The starting design is an 84-residue minibinder modeled against the S-adenosylmethionine decarboxylase proenzyme from Thermoplasmata.

Target sequence: MVLEYANKEAKAGVGAVGRHLLVEMKGCSNLNDQEIIREMLKEAVEACNATLIGVEVHKFNPHGVSGMAIIGESHLSIHTWPEFGYAAVDIFTCGSRVDPYDALPVFKKVLKPREISVIEIRRGLLEDLENNISCERK

Starting design: GKFSISQRMALDTFLAMMLEGMSENQGVDFSSFNFDDFDLDTPEGFAEMLDKLEEFLREQGMSDEDVDSFMDFMRKAFALVAAN

Co-folded model of the target and the binder:
């Protein structure tokens, strides 16, 4: 596997260079309460010093909550499996104004995971971002 | 027009998580739903996909209440992303 660096200064004007945190949270609490999840997402946006554009939360039957918060060209999302004490959190930032790591303390405080794993993925690294991006969906 | 890159990333993440949630929590098998039939790079194509997804979910035996609730959420999230 080849490690790549994106030079932020060289890429600043090229388009939507994204940082995507895939966060695994295990041994969590508070995973089946959609209002707790909604308020957590609002608080996470405040922790980033960003303005919340909107938040939507959905409770699955018989359990599980999904939510998404939009903050400009960035978003936070979560899906929970209360039966396993597990939550998958996605934090995507486009540009450099929001640091996705600023949201993590809020998720930790509210969900109280026993274990966290974080993978950062860089998205949109190519110069072709201006016109001809094709995204296959499966 | 087409979604911006940030809109596409939000919609891609959103769709992937919701489909996984439906599959894992509700037992829905999406192998017979063909996402390639839709132009998901455009608001019109995405909305068309959502209409067909609703039909598909009702055929999978989900209660009308569960389908209505889920699709209301999906459309609200889509509208939020598409407007921003």
């Amino acid at each position: 596997m080849v490690l790549e660096y994106a030079n932020k200064e060289a890429k600043a004007g090229v388009g939507a260079v994204g940082r995507h945190l895939l966060v695994e949270m295990k041994g969590c609490s508070n995973l089946n309460d959609q209002e707790i999840i909604r308020e957590m997402l609002k608080e996470a946006v405040e922790a980033c010093n960003a303005t919340l554009i909107g938040v939507e939360v959905h409770k699955f039957n018989p359990h599980g909550v999904s939510g998404m918060a939009i903050i400009g060209e960035s978003h936070l999302s979560i899906h929970t499996w209360p039966e396993f004490g597990y939550a998958a959190v996605d934090i995507f930032t486009c540009g450099s104004r929001v640091d996705p790591y600023d949201a993590l303390p809020v998720f930790k405080k509210v969900l109280k995971p026993r274990e966290i794993s974080v993978i950062e993925i860089r998205r949109g690294l190519l110069e072709d971002l201006e016109n001809n991006i094709s995204c296959e969906r499966k | 027009g087409k979604f911006s890159i940030s809109q596409r990333m939000a919609l891609d993440t959103f769709l992937a998580m919701m489909l996984e949630g439906m599959s894992e929590n509700q037992g829905v098998d999406f192998s017979s739903f063909n996402f390639d039939d839709f132009d998901l790079d455009t608001p019109e194509g995405f909305a068309e996909m959502l209409d067909k997804l609703e039909e598909f979910l009702r055929e999978q035996g989900m209660s009308d209440e569960d389908v209505d609730s889920f699709m209301d959420f999906m459309r609200k999230a889509f509208a939020l992303v598409a407007a921003n």

The binder rests on a largely β-strand surface through its first and third helices. Helix 1 runs from target Phe92 and Arg123, across His75 and Met68, to Trp81 and the loop holding Phe60 and His63. Helix 3 follows the target strand from His58 to Ile53 and also covers Ile70. All structures here are computed, and every statement about binding is a prediction drawn from the modeled interface rather than a measurement.

## Step 1: F14L

Binder Phe14, midway along helix 1, lies against target Met68. Replacing it with leucine is predicted to strengthen binding, and this variant becomes the running best. Leu14 still meets Met68, and binder Thr13 and Met17 now join it, although helix 1 gives up some other contacts. The smaller hydrophobic side chain may let its neighbors settle around the methionine.

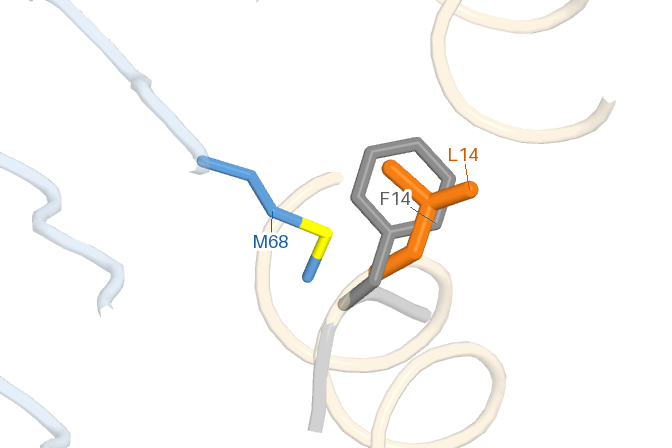
F14L beside target Met68, with the old side chain in gray, the new one in orange and target residues in blue. These views use one predicted model apiece and draw its polar contacts as dashes; the text counts only contacts that most of the models share.

## Step 2: K76Q and V81L

In helix 3, binder Lys76 touches target Glu56, and binder Val81 touches target Ile70. With both swapped, predicted affinity falls, and the pair is dropped. The new residues keep the same partners, but binder Met17 leaves target Met68. Lost positive charge near Glu56 or extra bulk at Ile70 could be responsible.

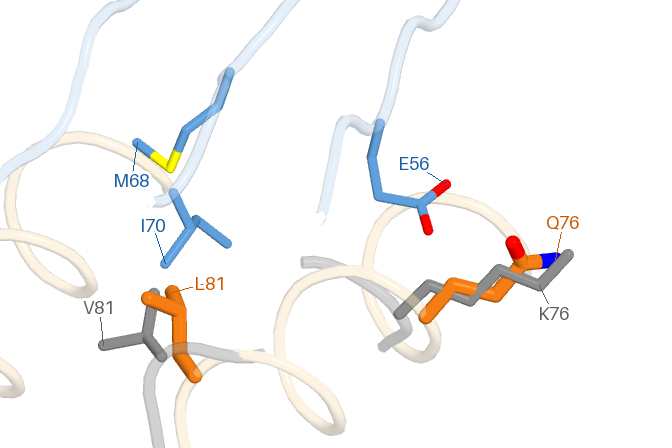
K76Q and V81L with target Glu56, Met68 and Ile70.

## Step 3: I5E and N25R

These swaps lie at opposite ends of helix 1. In the running best, Ile5 contacts target Leu129, while Asn25 touches target Phe60 and hydrogen-bonds to His79 and the His63 backbone. The double variant is a better predicted binder, and both swaps carry forward.

Glu5 has no steady partner in this model. Arg25 forms a salt bridge with target Glu83, lies against Phe60 and Trp81, and hydrogen-bonds to His63 and the Thr80 backbone. Its reach and charge plausibly suit this aromatic and acidic site, though neither swap is tested alone.

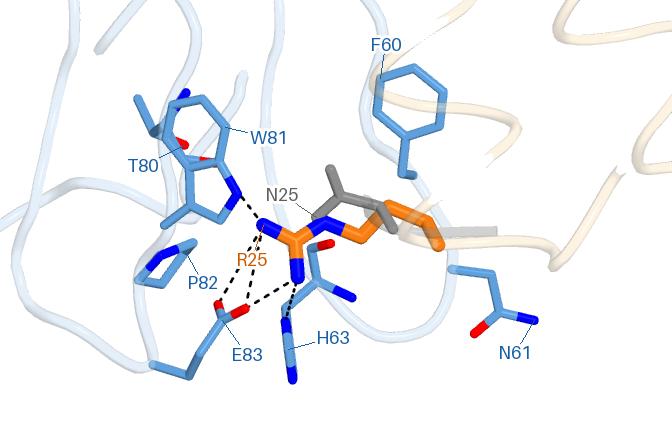
N25R among target Phe60, His63, Thr80, Trp81 and Glu83.

## Step 4: M17H and L80I

Met17 in binder helix 1 covers target Ser66, Met68 and Ser77, and Leu80 in helix 3 covers target Gly54, Glu56 and Ile70. Together, the swaps are predicted to weaken binding greatly, so neither is kept. His17 turns to target His79 and hydrogen-bonds to Asp90, while Ile80 retains leucine's partners and adds Ile53. Losing methionine's flexible, nonpolar packing seems the likelier cause, but the effects cannot be separated.

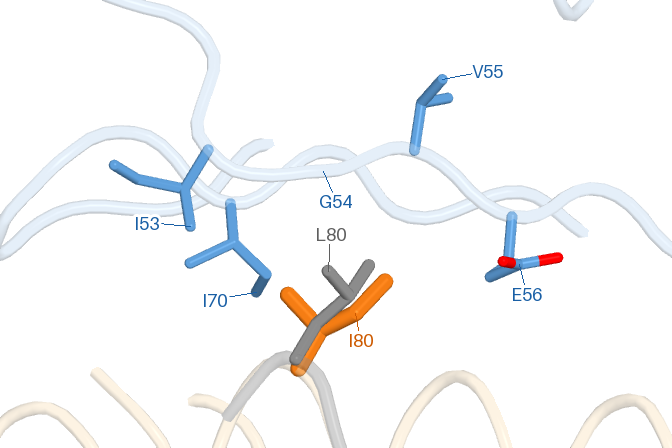
L80I with target Ile53, Gly54, Glu56 and Ile70.

## Step 5: E24I

Binder Glu24, in helix 1, leans on target Trp81 and hydrogen-bonds to it. The isoleucine variant is expected to be a weaker binder and is set aside. Ile24 still touches the ring but cannot accept a hydrogen bond through its side chain, which probably accounts for the loss.

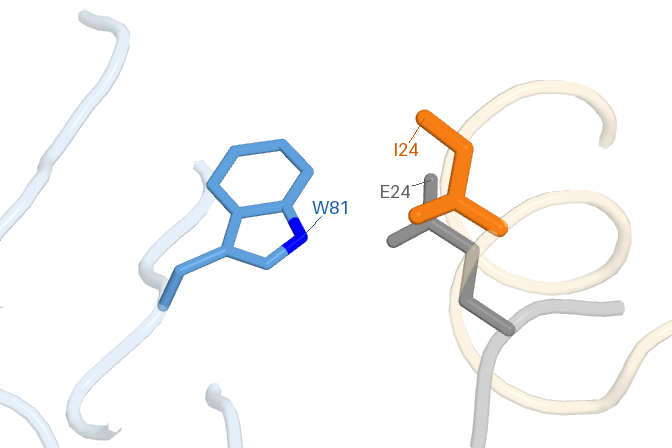
E24I next to target Trp81.

## Step 6: F70N

Phe70 in binder helix 3 sits against target His58 and Phe60. Predicted affinity rises with asparagine, which joins the running best. Asn70 hydrogen-bonds to His58, while binder Met22 leaves target Phe60 and binder Leu80 trades target Glu56 for Ile53. A compact polar partner appears to suit this histidine better than an aromatic ring does.

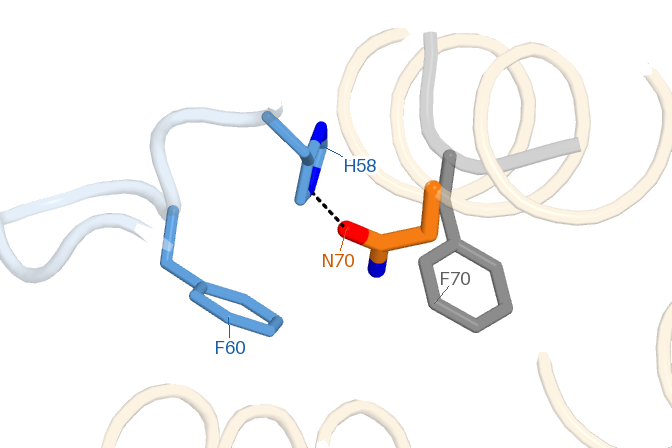
F70N with target His58 and Phe60.

## Step 7: S69I

Binder Ser69, in helix 3, only grazes target His58. Isoleucine here is predicted to diminish binding, so serine stays. Ile69 is just as peripheral, yet binder Met17 loses target Ser77 and His79, and binder Asp66 loses its hydrogen bond to target Asn61. The branched side chain may shift the binder's seating, although its own contacts offer no explanation.

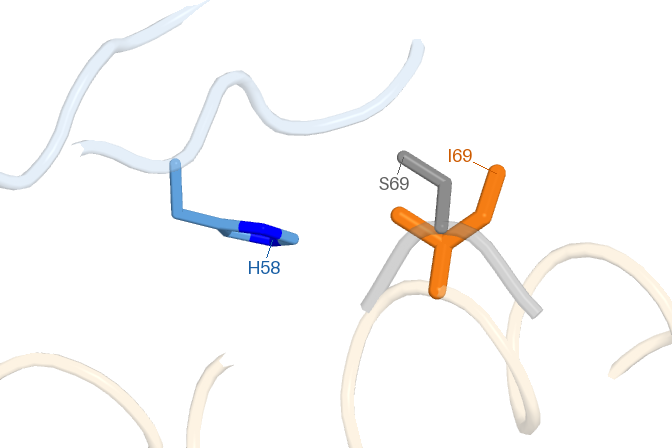
S69I near target His58.

## Step 8: Q26Y

Late in helix 1, binder Gln26 hydrogen-bonds to the backbone of target Asn61. Predicted affinity is essentially unchanged with tyrosine, and the running best stands. Tyr26 keeps that bond and adds packing against target Phe60 and Asn61. These gains may be offset as binder Arg25 loses target Thr80 and Trp81, and binder Asp66 loses Asn61.

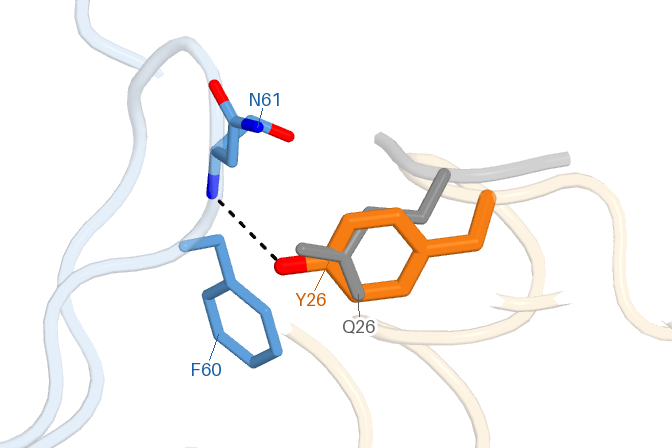
Q26Y beside target Phe60 and Asn61.

## Step 9: T13Q and V81W

Thr13 in binder helix 1 touches target Met68 and hydrogen-bonds to His75, while Val81 in helix 3 meets target Ile70. Swapping both gives a poorer predicted binder, which is not retained. Gln13 abandons His75 for hydrogen bonds to target Ser77 and Asp90, and the binder's new Trp81 spreads over target Met68, Ile70 and His75. Crowding by the large ring or loss of the His75 bond could outweigh these additions.

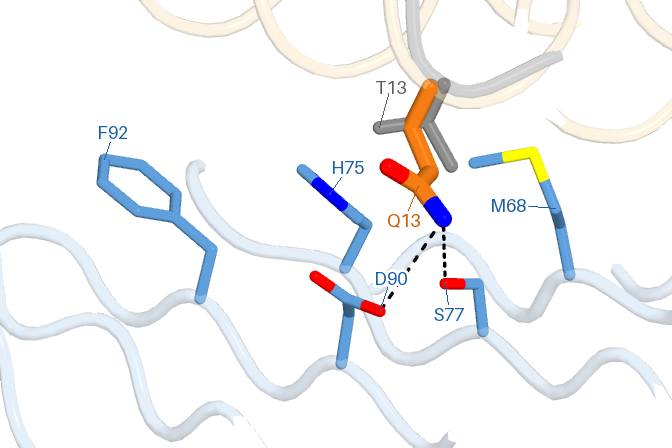
T13Q with target Met68, His75, Ser77 and Asp90.

## Step 10: S6P

Binder Ser6, early in helix 1, contacts target Glu73. Proline leaves predicted binding about the same and is not adopted. Pro6 loses Glu73 and merely brushes target Ser74. The original contact probably contributes little, and proline is often tolerated near the start of a helix.

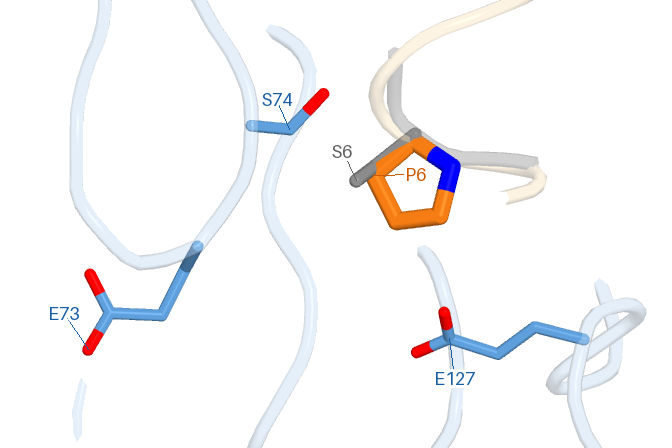
S6P near target Glu73, Ser74 and Glu127.

## Step 11: F73Q

Phe73 in binder helix 3 lies across target Glu56, Val57 and His58. Predicted affinity falls sharply with glutamine, so phenylalanine remains. The variant cannot be placed reliably on the target, leaving its contacts unknown. The broad ring likely anchors the helix to this strand in a way that a flexible polar side chain cannot.

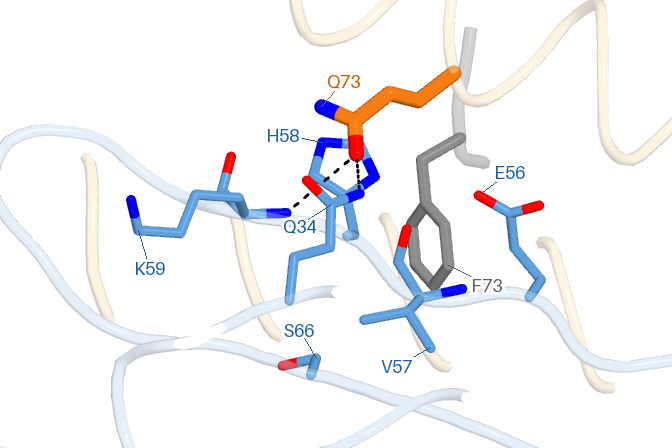
F73Q with target Glu56, Val57 and His58.

## Step 12: S69A

Binder Ser69, at the fringe of target His58, now becomes alanine. Predicted affinity holds roughly level, and the running best is unchanged. Ala69 scarcely reaches the histidine, and binder Met17 loses target His79. Alongside the isoleucine result, this suggests that small size matters more here than the hydroxyl group.

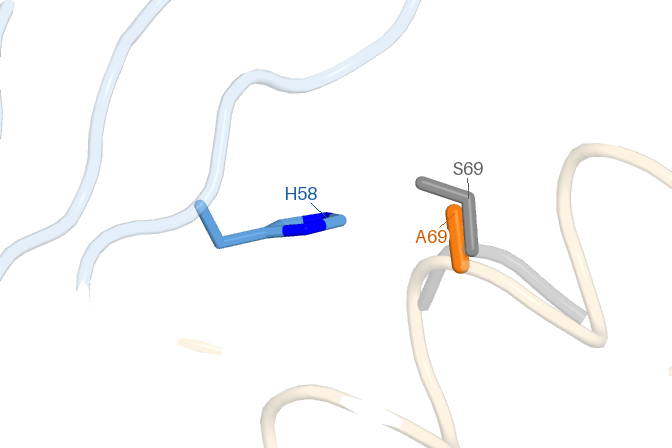
S69A near target His58.

## Step 13: Q26N

This swap shortens binder Gln26, which hydrogen-bonds to the target Asn61 backbone. The variant is expected to bind about as well as the running best, which keeps glutamine. Asn26 loses the bond and only skims target Phe60 and Asn61, while binder Glu24 takes over from Arg25 in packing against target Trp81. The bond from position 26 therefore seems dispensable.

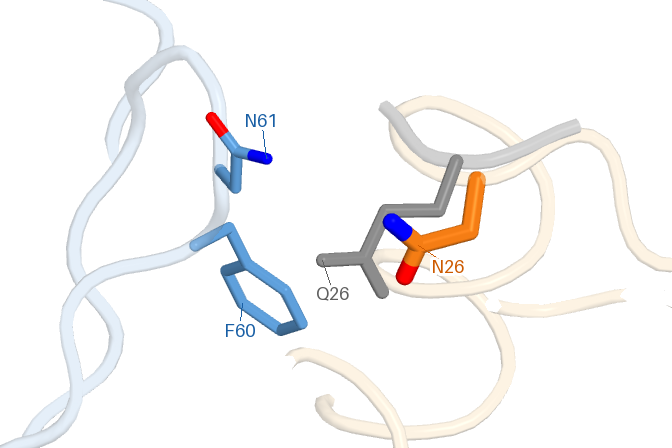
Q26N beside target Phe60 and Asn61.

## Step 14: A10V

Binder Ala10, in helix 1, sits against target His75. Valine is predicted to weaken binding and is discarded. Val10 additionally reaches target Met68 and Ile70, but binder Thr13 loses its packing against His75, and binder Met17 leaves target Ser77. The extra bulk may prop the helix away from the sheet.

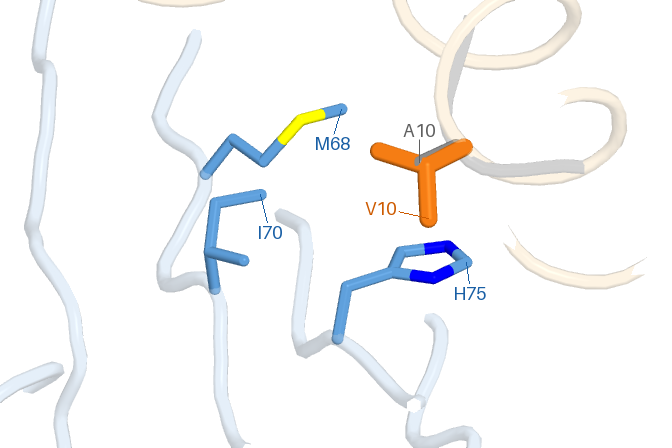
A10V among target Met68, Ile70 and His75.

## Step 15: E20D and F73L

Glu20 in binder helix 1 touches target Trp81, and Phe73 in helix 3 spans target Glu56 to His58. The double variant is a far poorer predicted binder, and neither swap is kept. Asp20 finds no lasting contact, Leu73 misses target Val57, and binder Gln26 and Asp66 lose their hydrogen bonds to target Asn61. This fits a need for the ring at position 73, though shortening Glu20 may also contribute.

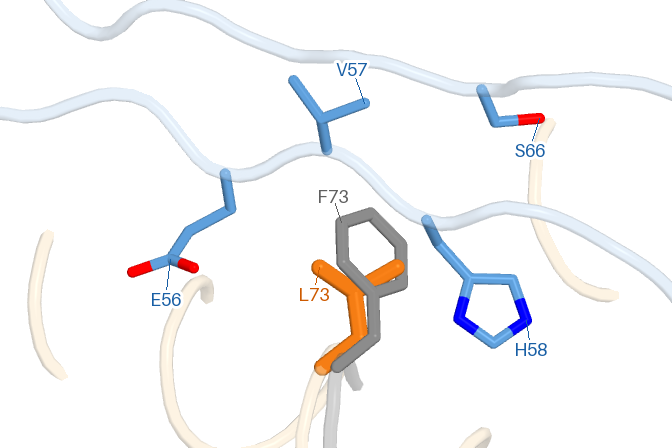
F73L with target Glu56, Val57 and His58.

## Step 16: N70Q

Binder Asn70, in helix 3, hydrogen-bonds to target His58. Lengthening it to glutamine is predicted to diminish binding, so asparagine stays. Gln70 both bonds to and rests on the histidine, but binder Met17 loses target His79, Arg25 loses packing against target His63, and Asp66 loses target Asn61. Accommodating the longer side chain may displace the binder elsewhere.

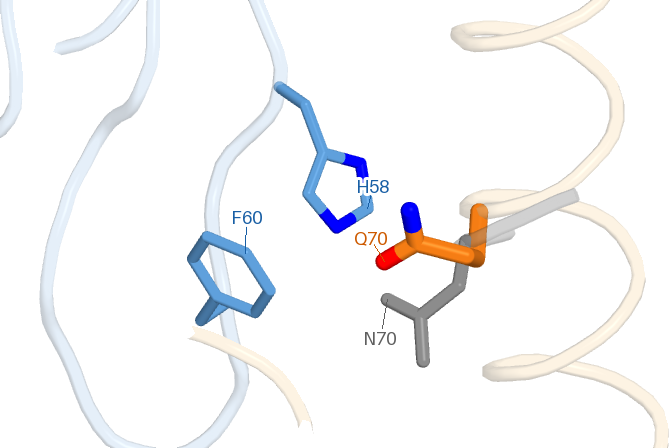
N70Q with target His58 and Phe60.

## The overall best design

The overall best carries I5E, F14L, N25R and F70N, and it is expected to be a much stronger binder than the start. Its interface is modeled with confidence and shows binder Glu5 in a salt bridge with target Arg123, a contact that is not steady when the swap first appears.

Final design: GKFSESQRMALDTLLAMMLEGMSERQGVDFSSFNFDDFDLDTPEGFAEMLDKLEEFLREQGMSDEDVDSNMDFMRKAFALVAAN

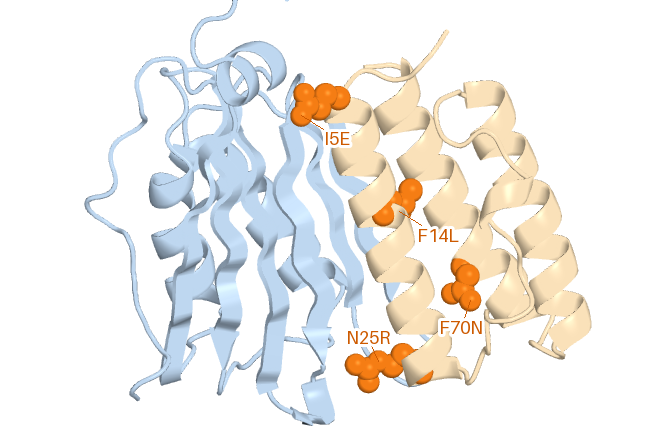
The whole final complex, with the target in pale blue, the binder in pale orange and side chains that differ from the start as orange spheres.

Against this target, the predictions favor two closely seated helices with modest side chains facing target Met68 and His75. On helix 1, that means a small Ala10, a hydrogen-bonding Thr13, leucine over phenylalanine at position 14 and probably a flexible Met17. Farther along, they favor glutamate over isoleucine at binder position 24, beside target Trp81. They also favor a long, positive Arg25 reaching target Glu83, though its benefit is seen only together with Glu5.

On helix 3, the predictions favor an aromatic Phe73 across target Glu56 to His58 and a short, polar Asn70 at His58, with binder Leu80 and Val81 covering target Ile70. Binder positions 6 and 26 tolerate the swaps tried. The changes to avoid are removing the ring at position 73, adding branched bulk at 10 or 69, and lengthening the amide at 70. A side chain that reaches more of the target can still lower predicted affinity, apparently by unseating its neighbors.